# A minibinder at the surface of a GNAT acetyltransferase

We start with an 84-residue minibinder that lies along an exposed strand of its target, a GNAT family N-acetyltransferase from Methylobacteriaceae. Every structure we examine, and every conclusion we draw about binding, comes from computational prediction rather than measurement.

Here is the starting binder: PNYIKVRVESLKGDKPLDDDIDFDIRALGEDTLEIDVTVPADKGYVVRAVDENGNPVPPLAYTVTPNADGTVTARLILTFDDSQ

And here is the target: MDLDILDRPAALKVWHALPARFSPEHPARFASLREAIAAAGAFLADPALQPWITTAEGDLLPPVWIRTYLN

The predicted pose of the binder on its target:
């Protein structure tokens, strides 16, 4: 990952795995990818929740990416 | 750990704007997702799946549908490995 991308804006969108797709939230926008990753970490403990992050470079980061980064 | 991510790139060389990207996700199975990525049609955006090294990962299915509102939706069917 480019180090500068961690300081650029990002959005976090959390889906409910059960039921899928029925409760998409509006994205929460963060001034930095660092902040979005930290906020996403709170949702990883709940298997019903699937956090996804959109980066300023156009990547859609799945929950497994976020979990891997935080470990 | 291996992972797959979805990447939006511009064929015009510009970085995608994060507010140009809308996406929706539907579970199709235990490890299988349908991901619809909607982007403006006029910025040369291409949607693809890549591995942790940036190498292309072929999706199980890939379609692109133009929408009436000036966007296109790329639908990717992907298997995600979340074992740890």
């Amino acid at each position: 990952m480019d180090l500068d991308i961690l300081d650029r804006p990002a959005a976090l969108k959390v889906w409910h795995a059960l039921p899928a797709r029925f409760s998409p939230e509006h994205p929460a926008r963060f001034a930095s990818l660092r902040e979005a990753i930290a906020a996403a970490g709170a949702f990883l403990a709940d298997p019903a929740l699937q956090p996804w992050i959109t980066t300023a470079e156009g990547d859609l980061l799945p929950p497994v990416w976020i979990r891997t980064y935080l470990n | 750990p291996n992972y797959i991510k979805v990447r939006v790139e511009s064929l015009k060389g510009d970085k995608p704007l994060d507010d140009d990207i809308d996406f929706d996700i539907r579970a199709l199975g235990e490890d299988t997702l349908e991901i619809d990525v909607t982007v403006p049609a006029d910025k040369g955006y291409v949607v693809r799946a890549v591995d942790e090294n940036g190498n292309p990962v072929p999706p199980l299915a890939y379609t692109v549908t133009p929408n009436a509102d000036g966007t296109v939706t790329a639908r990717l069917i992907l298997t995600f490995d979340d074992s740890q």

The binder's first strand pairs with the target through backbone hydrogen bonds, from V6 to target L60 and from V8 to target G58. Alongside, binder K5 and R7 form salt bridges with target D59. On the binder's second strand, F23 and I25 lie against target W15 and W52, and binder L33, I35 and F80 also gather around that W52. The loop joining the first two binder strands passes over target E57 and G58.

We compare each variant with the incumbent, the best design so far, from which it is made.

## The connecting loop and the strand pairing

We begin in that loop with P16->N, which is predicted to stabilize the complex. The proline rests against target E57 and G58, whereas the asparagine hydrogen bonds to target R8. Its neighbours adjust too: binder L17 gains a backbone hydrogen bond with target A56 and contact with target G58, and binder D18 reaches target P9, although binder K15 loses its salt bridge to target E57. Removing the rigid proline may let the loop settle more closely. This variant becomes the incumbent.

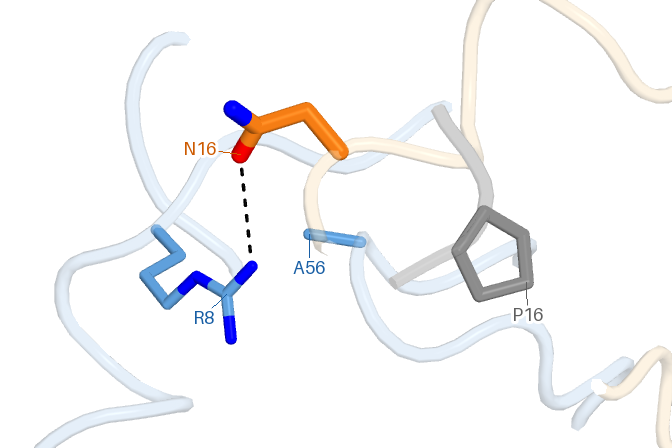
P16->N beside target R8 and A56, with the old binder laid onto the new pose, the old side chain gray, the new one orange and target residues blue. Only one of the repeated predictions is pictured each time, with dashes for its possible hydrogen bonds; the text goes by what most predictions agree on, which may be fewer bonds.

On the first strand, V6->W underperforms in silico. The backbone hydrogen bond and side-chain contact with target L60 both survive, and the indole also reaches target W52. The contacts alone don't explain the decline, though so large a ring may be awkward to accommodate. We keep valine.

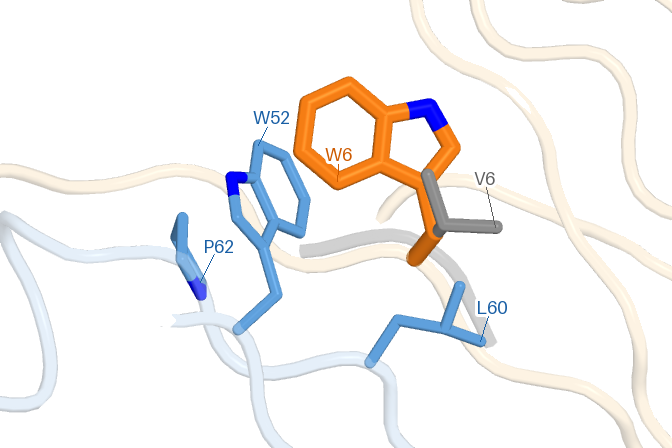
V6->W with target W52, L60 and P62.

With V8->A, predicted binding is sharply reduced. Alanine preserves the backbone hydrogen bond to target G58 but gives up valine's packing there. In the binder's loop, N16, L17 and D18 lose their respective contacts with target R8, A56 and P9. The branched side chain may therefore help brace the loop, and V8 stays.

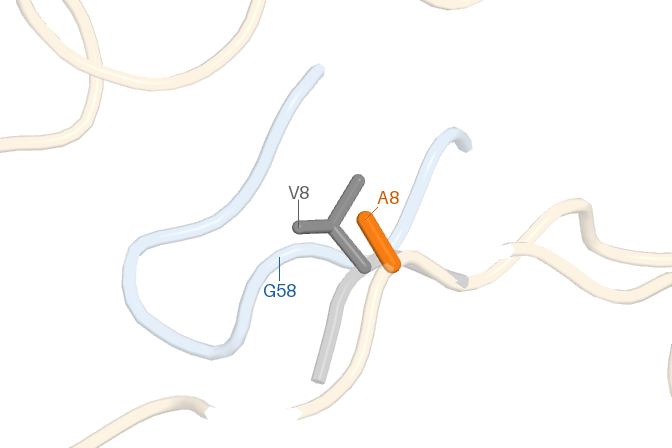
V8->A with target G58.

## The margin of the second strand

D24->T leaves predicted binding essentially unchanged. In the incumbent, the aspartate only grazes target W15 and F22. Threonine makes fuller contact with that tryptophan, but to no evident advantage, so we keep D24.

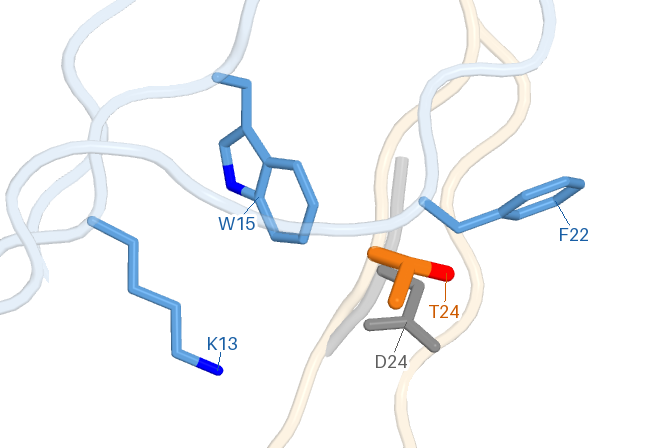
D24->T with target K13, W15 and F22.

Further along, A27->G performs about as well as the incumbent in silico. Alanine brushes target A20, and glycine brushes target F22. With so little contact either way, the methyl group seems to matter little. The substitution is not carried forward.

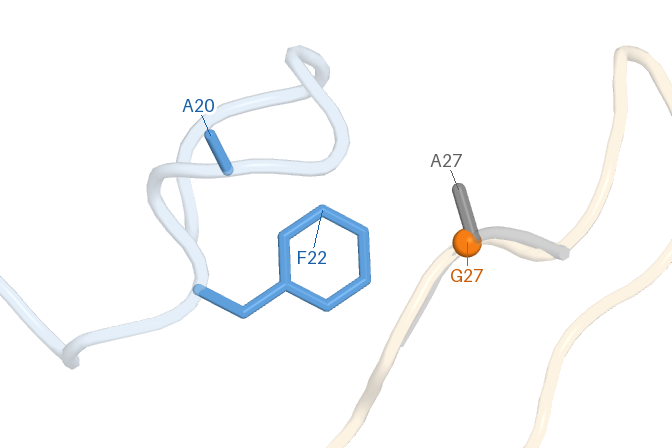
A27->G with target A20 and F22.

## Around target D59 and the tryptophans

Back on the first strand, K5->I is predicted to stabilize the complex greatly. Lysine lies against target D59 and forms a salt bridge with it. Isoleucine gives up the charge pairing, still touches that aspartate, and extends its contacts to target L61 and W65. Binder R7 also closes in on target D59, and binder L17 on target E57.

An exposed salt bridge competes with water, so trading it for a well-fitted nonpolar contact can pay off, and that is plausibly what happens here. I5 joins N16 in the incumbent.

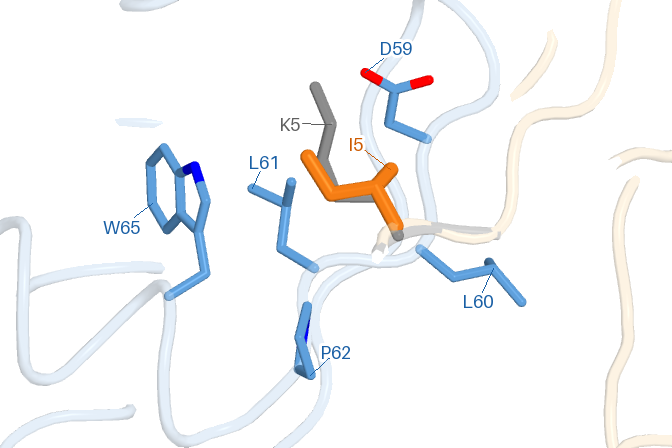
K5->I with target D59, L60, L61, P62 and W65.

The pair F23->H and I25->L underperforms badly in silico. Before the change, F23 makes a backbone hydrogen bond to target K13 and nestles among target K13, W15, W52 and L60, while I25 touches the same tryptophans. Afterwards, neither position holds a steady contact and the binder sits differently. This hydrophobic cluster probably helps fix the pose, though we cannot divide the blame between the more polar ring and the altered branching. Neither substitution is kept.

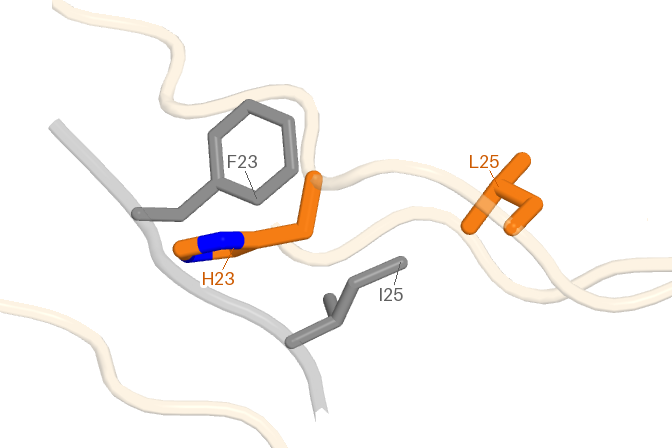
F23->H and I25->L, with the old binder laid onto the new pose and no target residue near enough to draw.

I5->H is predicted to destabilize the complex severely. Histidine hydrogen bonds to target D59 and touches target P62, and binder K15 gains a backbone hydrogen bond to target R8. But isoleucine's contacts with target L61 and W65 are gone. As with lysine, a polar link to the aspartate appears a poor substitute for covering that patch. Isoleucine stays.

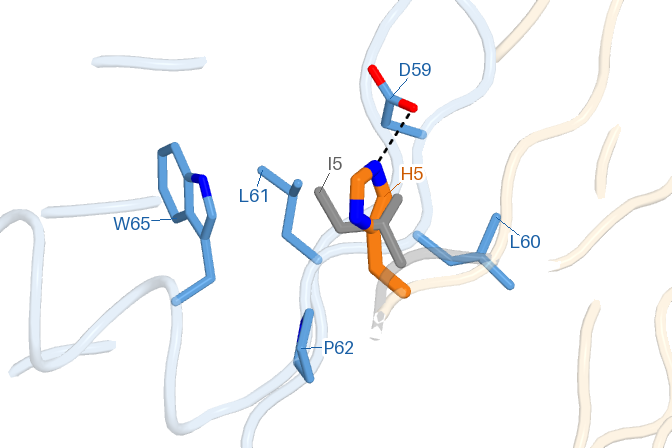
I5->H with target D59, L60, L61, P62 and W65.

For R7->Y, predicted binding is greatly reduced. Arginine lies along target D59 and pairs with its charge, something tyrosine cannot do. Losing that salt bridge may be the cause, but the variant cannot be placed reliably on the target, so we cannot say what the tyrosine touches. We retain R7.

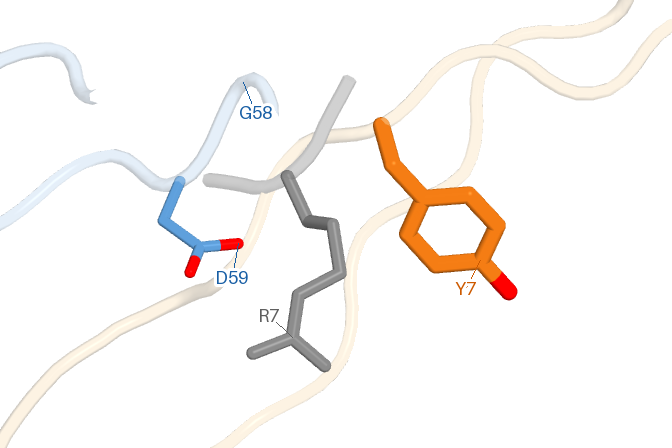
R7->Y with target G58 and D59.

## The paired strand and its flanking loops

Together, L17->Q and V37->L underperform the incumbent in silico. L17 has a backbone hydrogen bond with target A56 and lies over target E57 and G58, while glutamine merely skims that alanine. On the binder's third strand, position 37 loses its faint contact with target L60.

Other interactions disappear as well: binder N16 with target R8, binder D18 with target R29, and binder I35 with target W52. Either substitution could be responsible for this apparent loosening, and both are set aside.

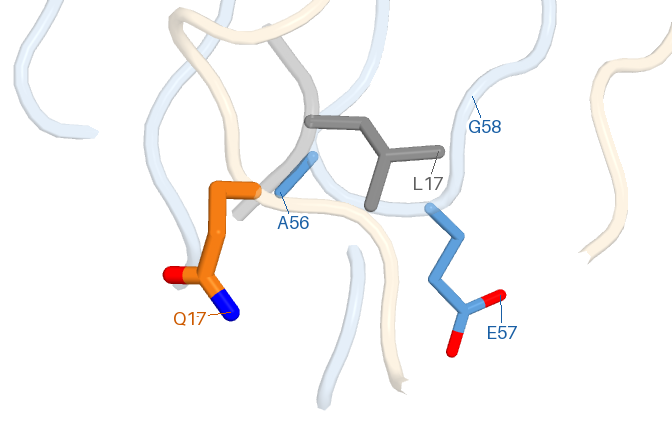
L17->Q with target A56, E57 and G58.

Combining V6->R with D24->L is predicted to destabilize the complex strongly. The arginine forms a salt bridge with target D59, but position 6 loses its backbone pairing with target L60. Binder I4 takes up contacts with target D59, L61 and W65, while binder I5 leaves the first two and binder Y3 leaves the tryptophan.

That looks like a strand slipping out of register by one residue. Meanwhile, L24 makes only glancing contact with target W15, where the aspartate sits more closely. The slip makes the arginine a suspect, although this variant doesn't isolate it. The incumbent stands.

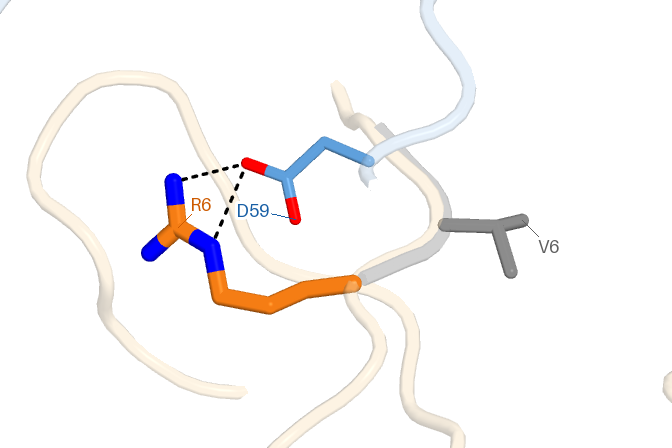
V6->R with target D59, the old binder laid onto the new pose.

With I5->F and N16->D, predicted binding is reduced. Phenylalanine keeps contact with target L61 and W65, exchanging target D59 for P62. Aspartate turns the hydrogen bond to target R8 into a salt bridge and preserves the backbone hydrogen bond that N16 now makes with target A56. Binder Y3 even gains a hydrogen bond to target T68. These reasonable-looking contacts don't account for the result, and we stay with I5 and N16.

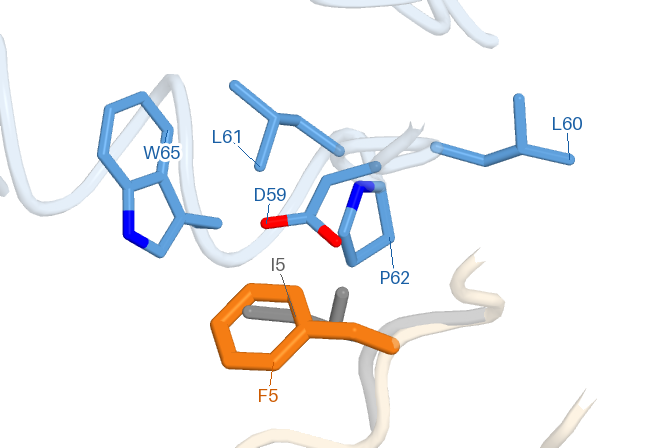
I5->F with target D59, L60, L61, P62 and W65.

The variant carrying D18->L and D82->F outperforms the incumbent in silico. D18 touches target P9, T54 and A56 and forms a salt bridge with target R29. Leucine gives up that bridge and settles against target P9, A10 and T54, where small nonpolar surfaces could suit an aliphatic side chain. Nearby, binder K15 gains a backbone hydrogen bond to target R8.

In the binder's tail, D82 has no lasting contact, whereas F82 makes a backbone hydrogen bond to target Q50. Either site could supply the gain, and both substitutions enter the incumbent.

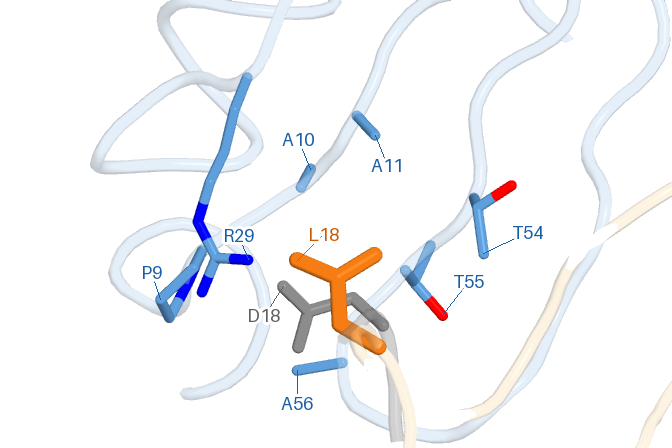
D18->L with target P9, A10, R29, T54 and A56 among the residues drawn.

## The second strand, the loop and the N-terminus

R26->Q makes no appreciable difference to predicted binding. The arginine sits near another positive charge, target R21, and glutamine lies against that residue without the repulsion. Perhaps solvent already screens the two charges well. R26 remains.

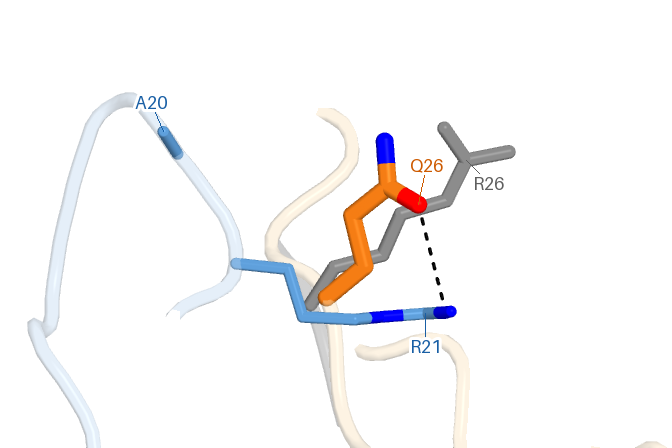
R26->Q with target A20 and R21.

In the loop, L17->T roughly ties with the incumbent in silico. Leucine's backbone pairing with target A56 and its packing over target E57 and G58 give way to hydrogen bonds to the backbone of target A56 and G58. Binder L18 also reaches target R29. The new contacts may offset those lost, suggesting that this position needn't be hydrophobic. We keep L17.

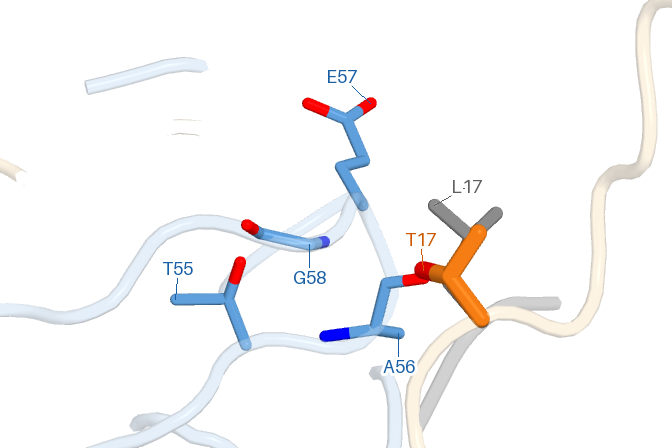
L17->T with target T55, A56, E57 and G58.

Near the N-terminus, I4->L leaves predicted binding about where it is. Both isomers make only light contact with target P62, so moving the branch point probably changes little at the interface. I4 is retained.

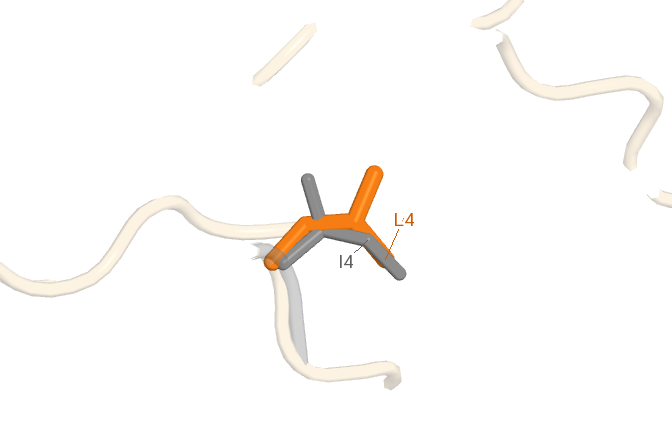
I4->L, with no target residue close enough to be shown.

N2->M is predicted neither to stabilize nor to destabilize the complex noticeably. Either side chain just brushes target V64. Elsewhere, binder F82 takes over from binder F80 against target W52 and P62 and gains a backbone hydrogen bond with target V64, which binder Y3 no longer touches. It looks like an even exchange, and N2 stays.

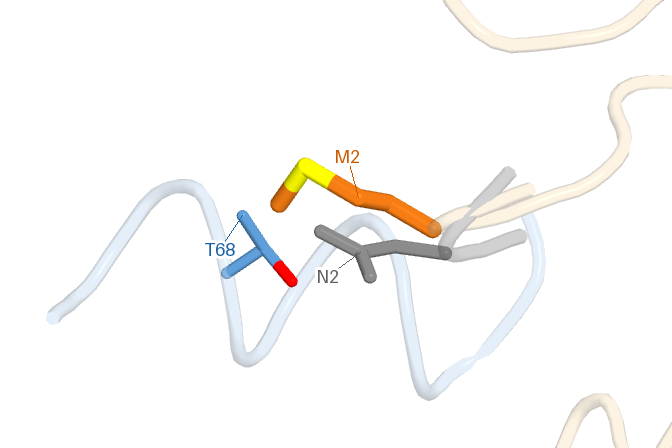
N2->M with target T68.

When L18->F comes with F23->R, predicted binding is reduced by a wide margin. F18 actually has a broad footprint: it leaves target T54 but covers target P9, A10, A11, R29 and A56, with a backbone hydrogen bond to the last.

R23 keeps the backbone hydrogen bond to target K13, still touches target K13 and L60, and adds a hydrogen bond to target T54. However, it abandons target W15 and W52 and brings a positive charge beside the lysine. That seems the likelier source of trouble, though the paired change cannot prove it. Neither substitution is adopted.

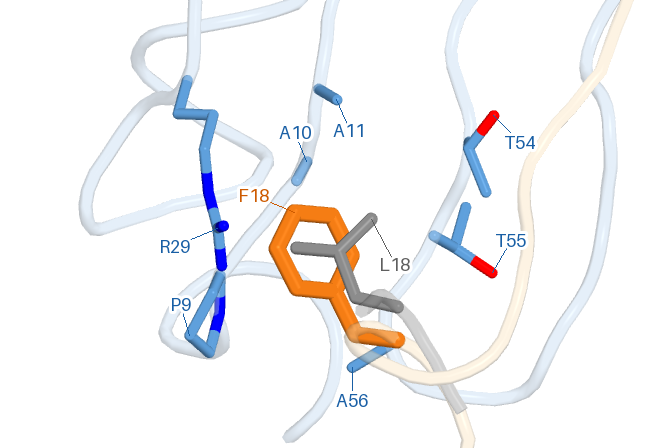
L18->F with target P9, A10, A11, R29, T54, T55 and A56.

D24->W comes out about level with the incumbent in silico. The aspartate now rests against target W15, and tryptophan keeps that contact while reaching target P24. As with threonine, added contact here brings no clear benefit, so D24 stays.

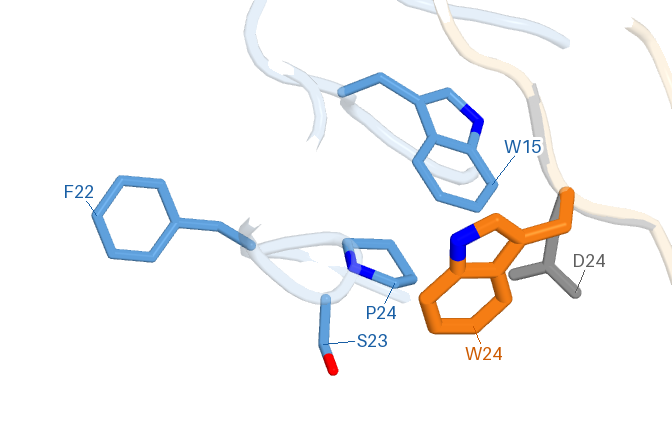
D24->W with target W15, F22, S23 and P24.

## The whole interface

The best design overall carries K5->I, P16->N, D18->L and D82->F. It far outperforms the starting design in silico, and its interface is predicted with confidence.

Its sequence is: PNYIIVRVESLKGDKNLLDDIDFDIRALGEDTLEIDVTVPADKGYVVRAVDENGNPVPPLAYTVTPNADGTVTARLILTFDFSQ

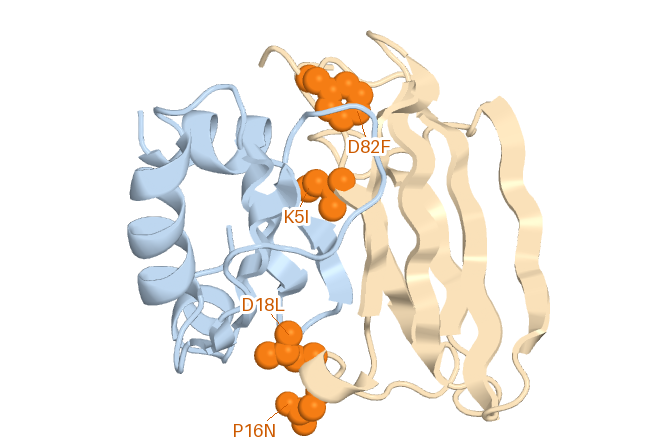
The whole final complex, with the target pale blue, the binder pale orange and the side chains that differ from the start as orange spheres.

So what does this target want from a binder? The predictions favor a strand paired in register with target G58 and L60, with compact, branched valines at binder positions 6 and 8. At position 5 they favor isoleucine covering target L61 and W65, the largest gain from a single substitution. At position 7 they favor arginine facing target D59.

On the binder's second strand, they favor aromatic F23 and aliphatic I25 against target W15 and W52. In the connecting loop, asparagine is preferred to proline at position 16, within reach of target R8. Binder L18 and F82 are favored as a pair. Binder positions 2, 4, 24, 26 and 27 tolerate the single substitutions tried, and position 17 accepts threonine.

The predictions argue against lysine or histidine at binder position 5, tryptophan at 6, tyrosine at 7 and alanine at 8. They also disfavor combinations that shift the strand or put a polar side chain at 23. Above all, they favor preserving the backbone pairing and the hydrophobic patches on either side of it, even when giving these up would bring a new hydrogen bond or salt bridge.